Our target is a Trichococcus protein annotated as a pathogenicity locus, or possibly one domain of it.

Here is its sequence: MNDLQKIPGVGPKMAADLQFLGINRIEDLRDKDPMELYERLCRMTGHRQDPCVLYVFRCAVYYATEKNPEPDKLKWWNWKTEAEPVLSCQKKGDDGNPKKG

And here is the 91-residue minibinder we start from: GNLIDVNDPEFQEFVNFFRERMPEFAEMMIDLARRGEDPRITAREFMELFNFIIRNELDEDSPEYFRIRRHFRRFMRWFARRFGISERLLQ

The site brings together the target's stretch from P8 to M14, the helical residues C52, V53 and V56, and a segment from K75 to K80 that holds two tryptophans, W76 and W77. The binder initially meets it with its second and third helices. All structures here are computed, and every change in binding is a model's prediction about the interface, not a measurement. Each round modifies the best design so far, which we call the parent.

We begin with E24->D, which is predicted to be neutral. The binder's glutamate hydrogen-bonds to the target's W76 and lies against both tryptophans, whereas the shorter aspartate keeps only W77. The binder's N56 picks up a hydrogen bond to the backbone of target G9, which may compensate. The parent stays.

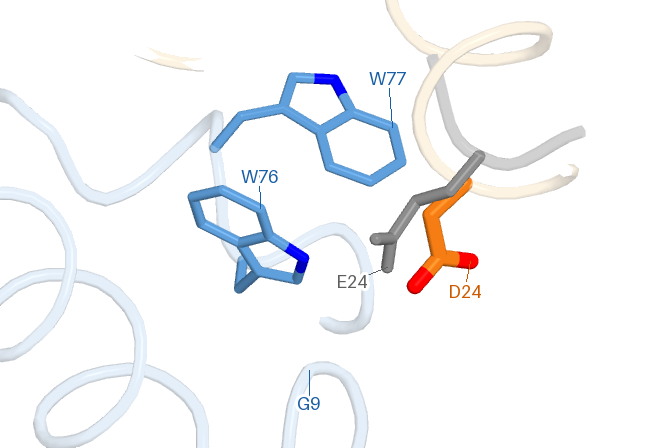
E24->D near target G9, W76 and W77, with the old side chain gray, the new one orange and target residues blue. Dashes in these pictures mark polar contacts in a single prediction; a bond that most other predictions lack is treated as absent in the text.

Round two, N56->D/E57->N/F66->R, gives a predicted gain and becomes the parent. Where N56 only grazed the target's K13, D56 hydrogen-bonds to the backbone of G11, K13 and M14. A carboxylate is well suited to backbone NH groups exposed at the start of a helix. Binder E24 also reaches the backbone of target G9, while N57 makes only faint contact and R66 nothing steady. The aspartate is the likeliest contributor, though the three changes come together.

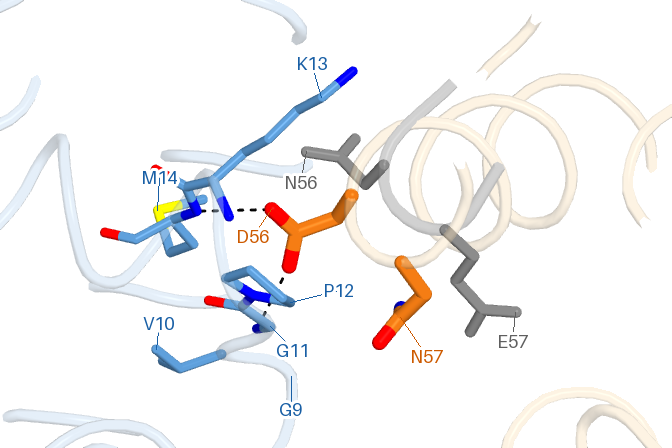
N56->D and E57->N beside target G9 through M14.

Next, L32->F/I41->E is predicted to boost binding, and we keep both. The binder's L32 had no lasting contact, but the phenylalanine rests against the target's W77, plausibly a favorable pairing of aromatic rings. Position 41 has no steady partner before or after, so its share is unknown.

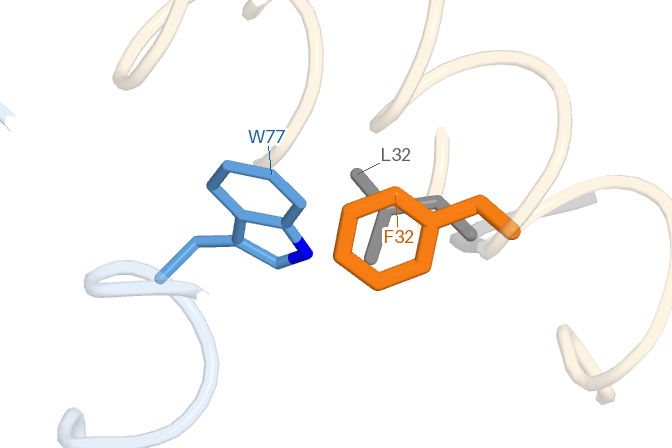
L32->F with target W77.

E48->Y is predicted to be deleterious. In this parent, binder E48 touches the target's C52 and sits near the like-charged D50. Tyrosine removes that repulsion, hydrogen-bonds to D50 and lies along P51 and C52. It looks like an improvement, so the contacts don't explain the loss. We retain glutamate.

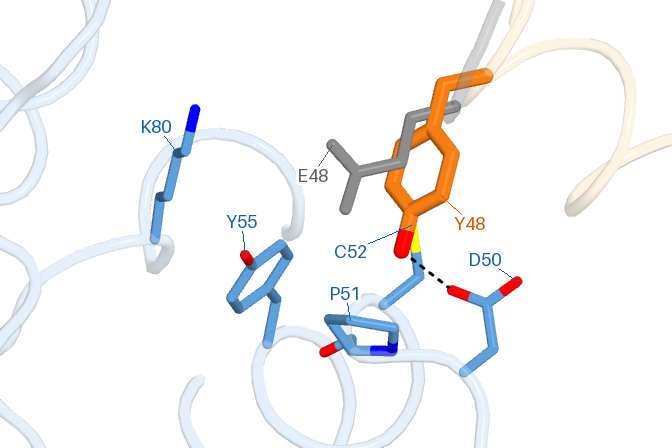
E48->Y near target D50, P51, C52 and K80.

With R55->Y/D56->L we get a predicted loss, and the pair is dropped. Leucine still touches the target's M14, but its side chain cannot form the aspartate's hydrogen bonds. Position 55 gives up a backbone hydrogen bond to target K13, and binder F52 loses M14. Leaving the target's backbone without polar partners is a likely cost.

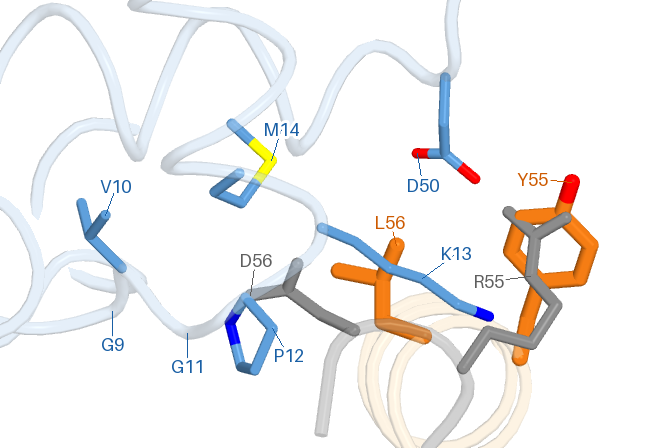
R55->Y/D56->L beside target G9 through M14 and D50.

L49->G/R55->Y is expected to be a stronger binder and takes over as parent. This time Y55 settles against the target's K13, with D56 still next door, which suggests that leucine was the trouble in the previous round. Glycine gives up L49's close contact with target W76 and W77, while binder E24 gains contact with W77 and F52 loses target D50. Less bulk may let the helices seat differently, but we cannot separate the two substitutions.

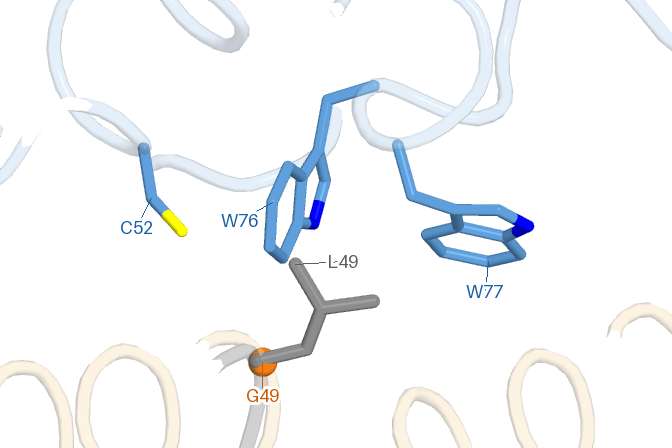
L49->G near target C52, W76 and W77.

Round seven, I68->N, is predicted to be beneficial and is carried forward. This position in the binder's fourth helix has no steady target contact with either side chain. Binder E27 now lies against target K75, so the effect may be indirect, but the contacts offer no clear mechanism.

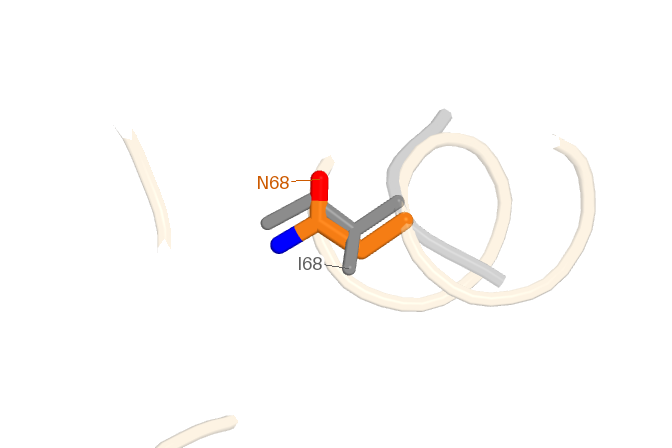
I68->N, with no target residue close enough to draw.

F52->S/D56->E brings a large predicted loss and is discarded. The binder's F52 spans the target's M14, C52, V56 and W76, and serine reaches only C52. The pose shifts, and the salt bridge from binder E48 to target K80, present in this parent, disappears. Since E56 keeps the side-chain hydrogen bonds to the target backbone, suspicion falls mainly on the missing ring.

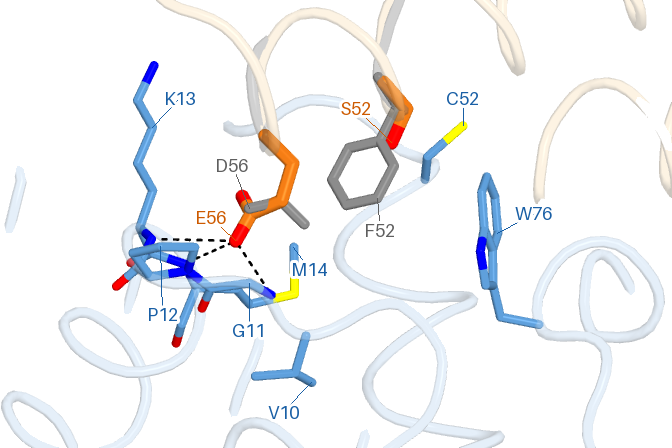
F52->S/D56->E near target G11, K13, M14, C52 and W76, with the old binder laid onto the new pose.

E48->S/F52->M is expected to be a much weaker binder, so the parent stands. Methionine covers the target's C52, V56 and W76 but misses M14. Serine trades the salt bridge with target K80 for a hydrogen bond to D50, although binder E45 takes over K80. Binder E27 also loosens against target K75. A flexible chain may be a poor replacement for a flat ring, but either substitution could contribute.

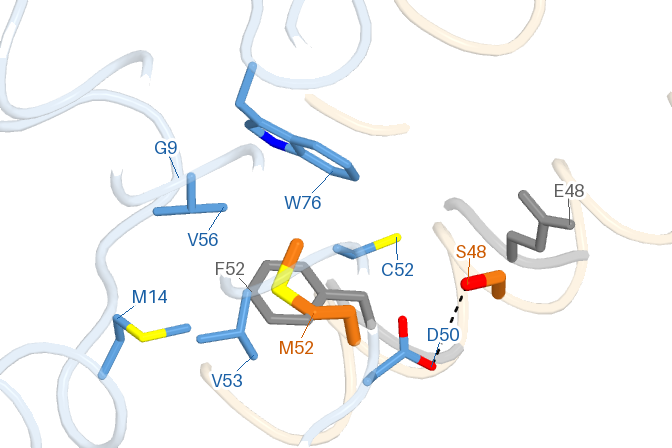
E48->S/F52->M near target M14, D50, C52, V56 and W76.

In round ten, N51->V/F52->G is predicted to diminish binding sharply and is set aside. Glycine leaves the hydrophobic patch almost bare, and valine only brushes the target's D50. The pose shifts, and binder E24, Y55 and D56 lose hydrogen bonds to the backbone of target G9 or K13. Y55 finds new partners in the target's M14, D17 and Q49, apparently too little to replace what is lost.

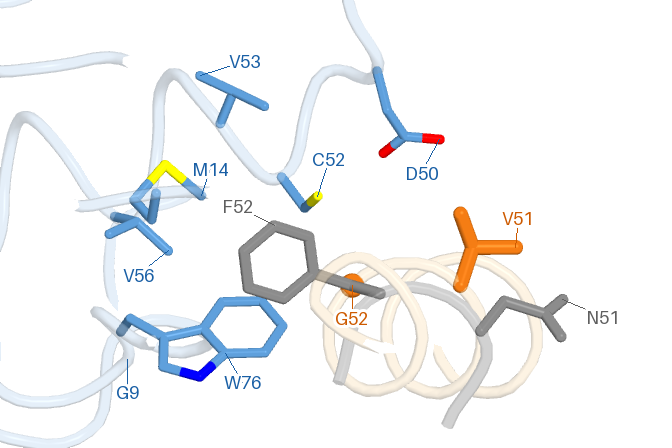
N51->V/F52->G near target M14, D50, C52, V56 and W76.

E27->R/R35->K/D56->Q is predicted to be deleterious and goes no further. Reversing the charge at binder position 27 removes the salt bridge to target K75. K35 exchanges a hydrogen bond to target N78 for a salt bridge with D72, but also puts positive charge near K75. Q56 holds only the target's M14, letting go of G11 and K13. Any of these could matter.

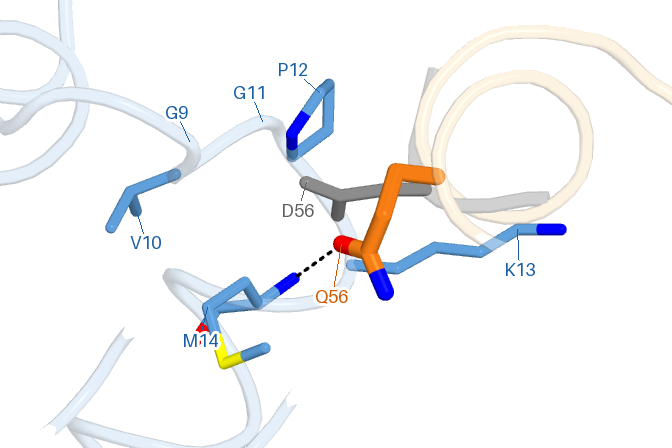
D56->Q beside target G9 through M14.

For Y55->R/D56->N, the prediction is again a loss, and we keep the parent. Both positions return to their starting residues, and both now merely skim the target around K13. Asparagine is nearly the shape of aspartate yet forms none of its hydrogen bonds here, which hints that the charge matters, though the tyrosine is lost too.

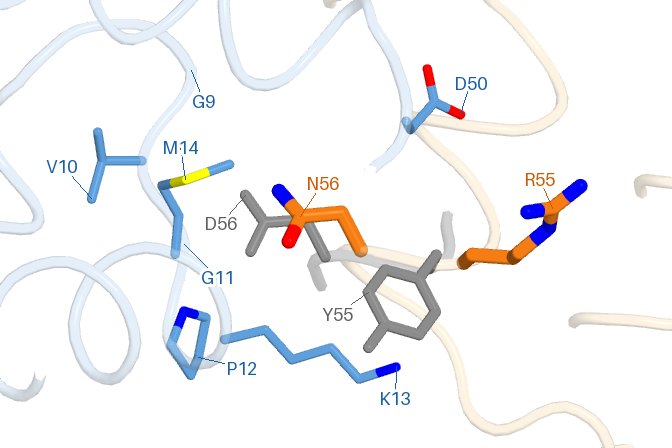
Y55->R/D56->N beside target G9 through M14 and D50.

E48->I/N57->E produces a large predicted loss and is rejected. Isoleucine cannot form the salt bridge to the target's K80 and makes only glancing contact with D50 and C52. Position 57 remains marginal near target P12, and binder E27 loosens against K75. The missing charge pair is a plausible cause, although tyrosine at 48 also lost ground in a parent without that bridge.

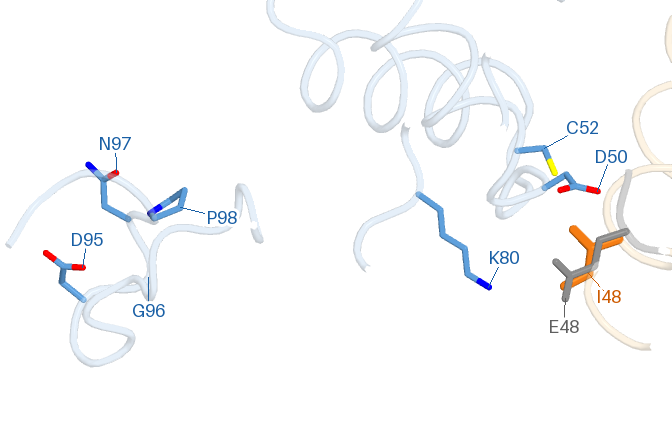
E48->I near target D50, C52 and K80.

Round fourteen, E24->T/D56->S, is expected to be a weaker binder and is not kept. Threonine stays against the target's W77 but loses the hydrogen bonds to G9 and W76. Serine bonds to the backbone of target G9 and G11 but gives up M14, and binder Y55 swaps its bond to target K13 for one to D17. These short hydroxyl side chains seem to replace the carboxylates only in part.

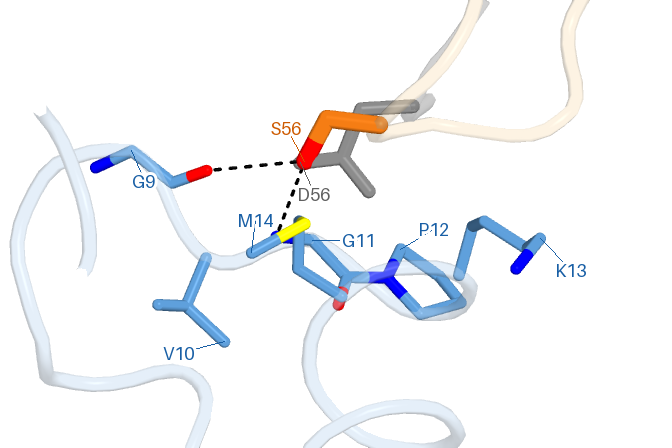
D56->S beside target G9 through M14.

E24->Y/Y55->F is predicted to be strongly deleterious, leaving the parent in place. The binder adopts a different pose. Y24 leaves the tryptophans for the target's K13, M14, L41, Q49 and V53 and hydrogen-bonds to D17, while F55 has no steady contact. The new contacts belong to another arrangement, so they are no evidence of a better fit in the original one.

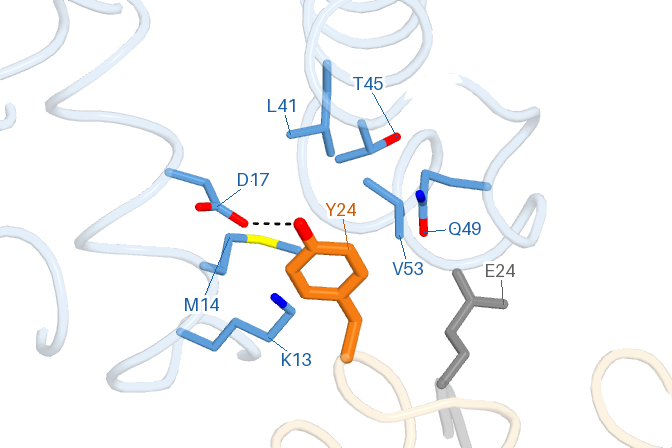
E24->Y near target K13, M14, D17, L41, Q49 and V53, with the old binder laid onto the new pose.

L58->F leaves predicted binding essentially unchanged, and we stay with leucine. This binder loop residue goes from a faint touch on the target's K13 to a backbone hydrogen bond with it. The ring itself finds no target surface to cover, which may be why nothing is gained.

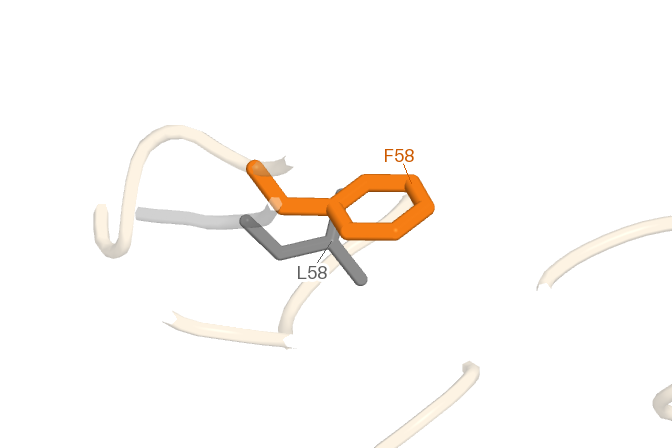
L58->F, with no target residue close enough to draw.

E41->D is also predicted to be neutral and is not adopted. The binder's glutamate only just reaches the target's K80, and aspartate falls short. That contact appears dispensable.

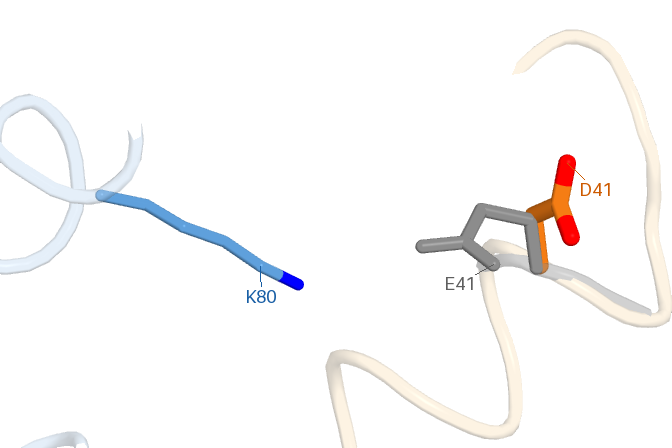
E41->D with target K80.

With E24->W/R35->H/G49->T comes a large predicted loss, and the parent holds. Tryptophan lies against the target's P8, G9, W76 and W77 but forfeits the glutamate's hydrogen bonds, and histidine loses the bond to target N78. Threonine contacts W76, while binder M28 loses that residue and E27 loosens against target K75. Added bulk may crowd the tryptophans, though no single substitution can be blamed.

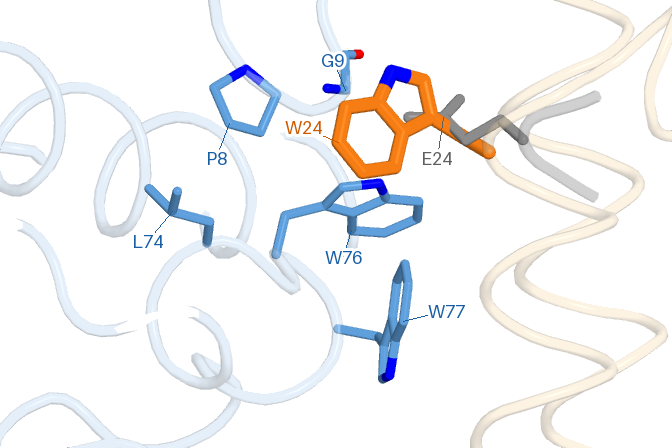
E24->W near target P8, G9, W76 and W77.

F52->W is predicted to diminish binding, so phenylalanine stays. The larger ring keeps the target's M14, C52 and W76 and adds D50 and V53, but loses V56. With this position changed alone, we can infer that fit to the patch matters more than sheer aromatic area.

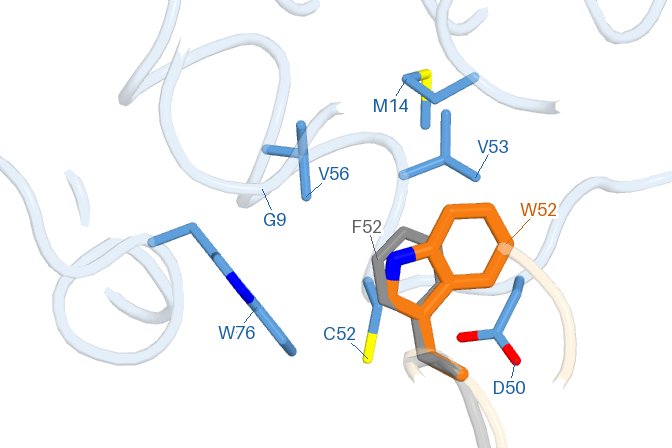
F52->W near target M14, D50, C52, V53, V56 and W76.

The best design is therefore the parent from round seven, carrying L32->F/I41->E/L49->G/R55->Y/N56->D/E57->N/F66->R/I68->N. It is expected to be a much stronger binder than the start, and its interface is predicted with confidence.

Its sequence is: GNLIDVNDPEFQEFVNFFRERMPEFAEMMIDFARRGEDPRETAREFMEGFNFIIYDNLDEDSPEYRRNRRHFRRFMRWFARRFGISERLLQ

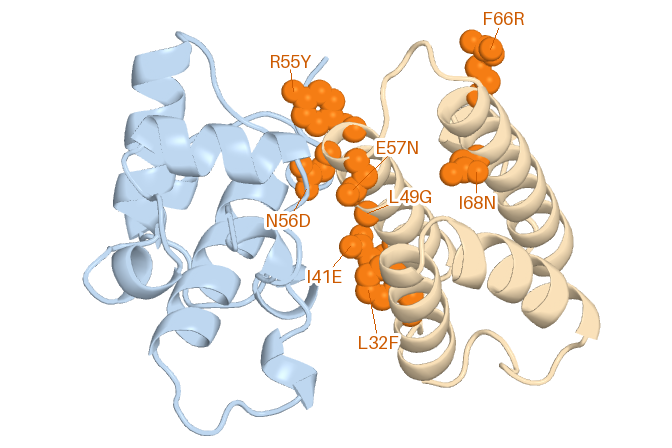
The final complex, with the target pale blue, the binder pale orange and side chains that differ from the start as orange spheres.

So what does this target want? The predictions favor a hydrophobic center, with phenylalanine at binder position 52 spanning the target's M14, C52, V56 and W76, and binder M28, F32 and I53 covering the two tryptophans. Beside it they favor aspartate at binder position 56, bonding to the target backbone at G11, K13 and M14, with a tyrosine at 55 against K13.

Around that center, the favored design places acidic side chains: binder E24 at target G9 and W76, E27 and D31 at K75, and E48 at K80. Binder R35 adds a hydrogen bond to target N78. Aspartate was tolerated at 24 in the starting design, and glycine at 49 was part of a predicted gain.

The predictions argue against smaller, more flexible or larger side chains at binder position 52, against replacing D56 or E48, and against bulky aromatics at 24 or positive charge facing target K75. Much of that evidence comes from combined substitutions, so it is firmest where a position changed alone, as at 48 and 52, and in both those cases a broader footprint on the target came with weaker predicted binding.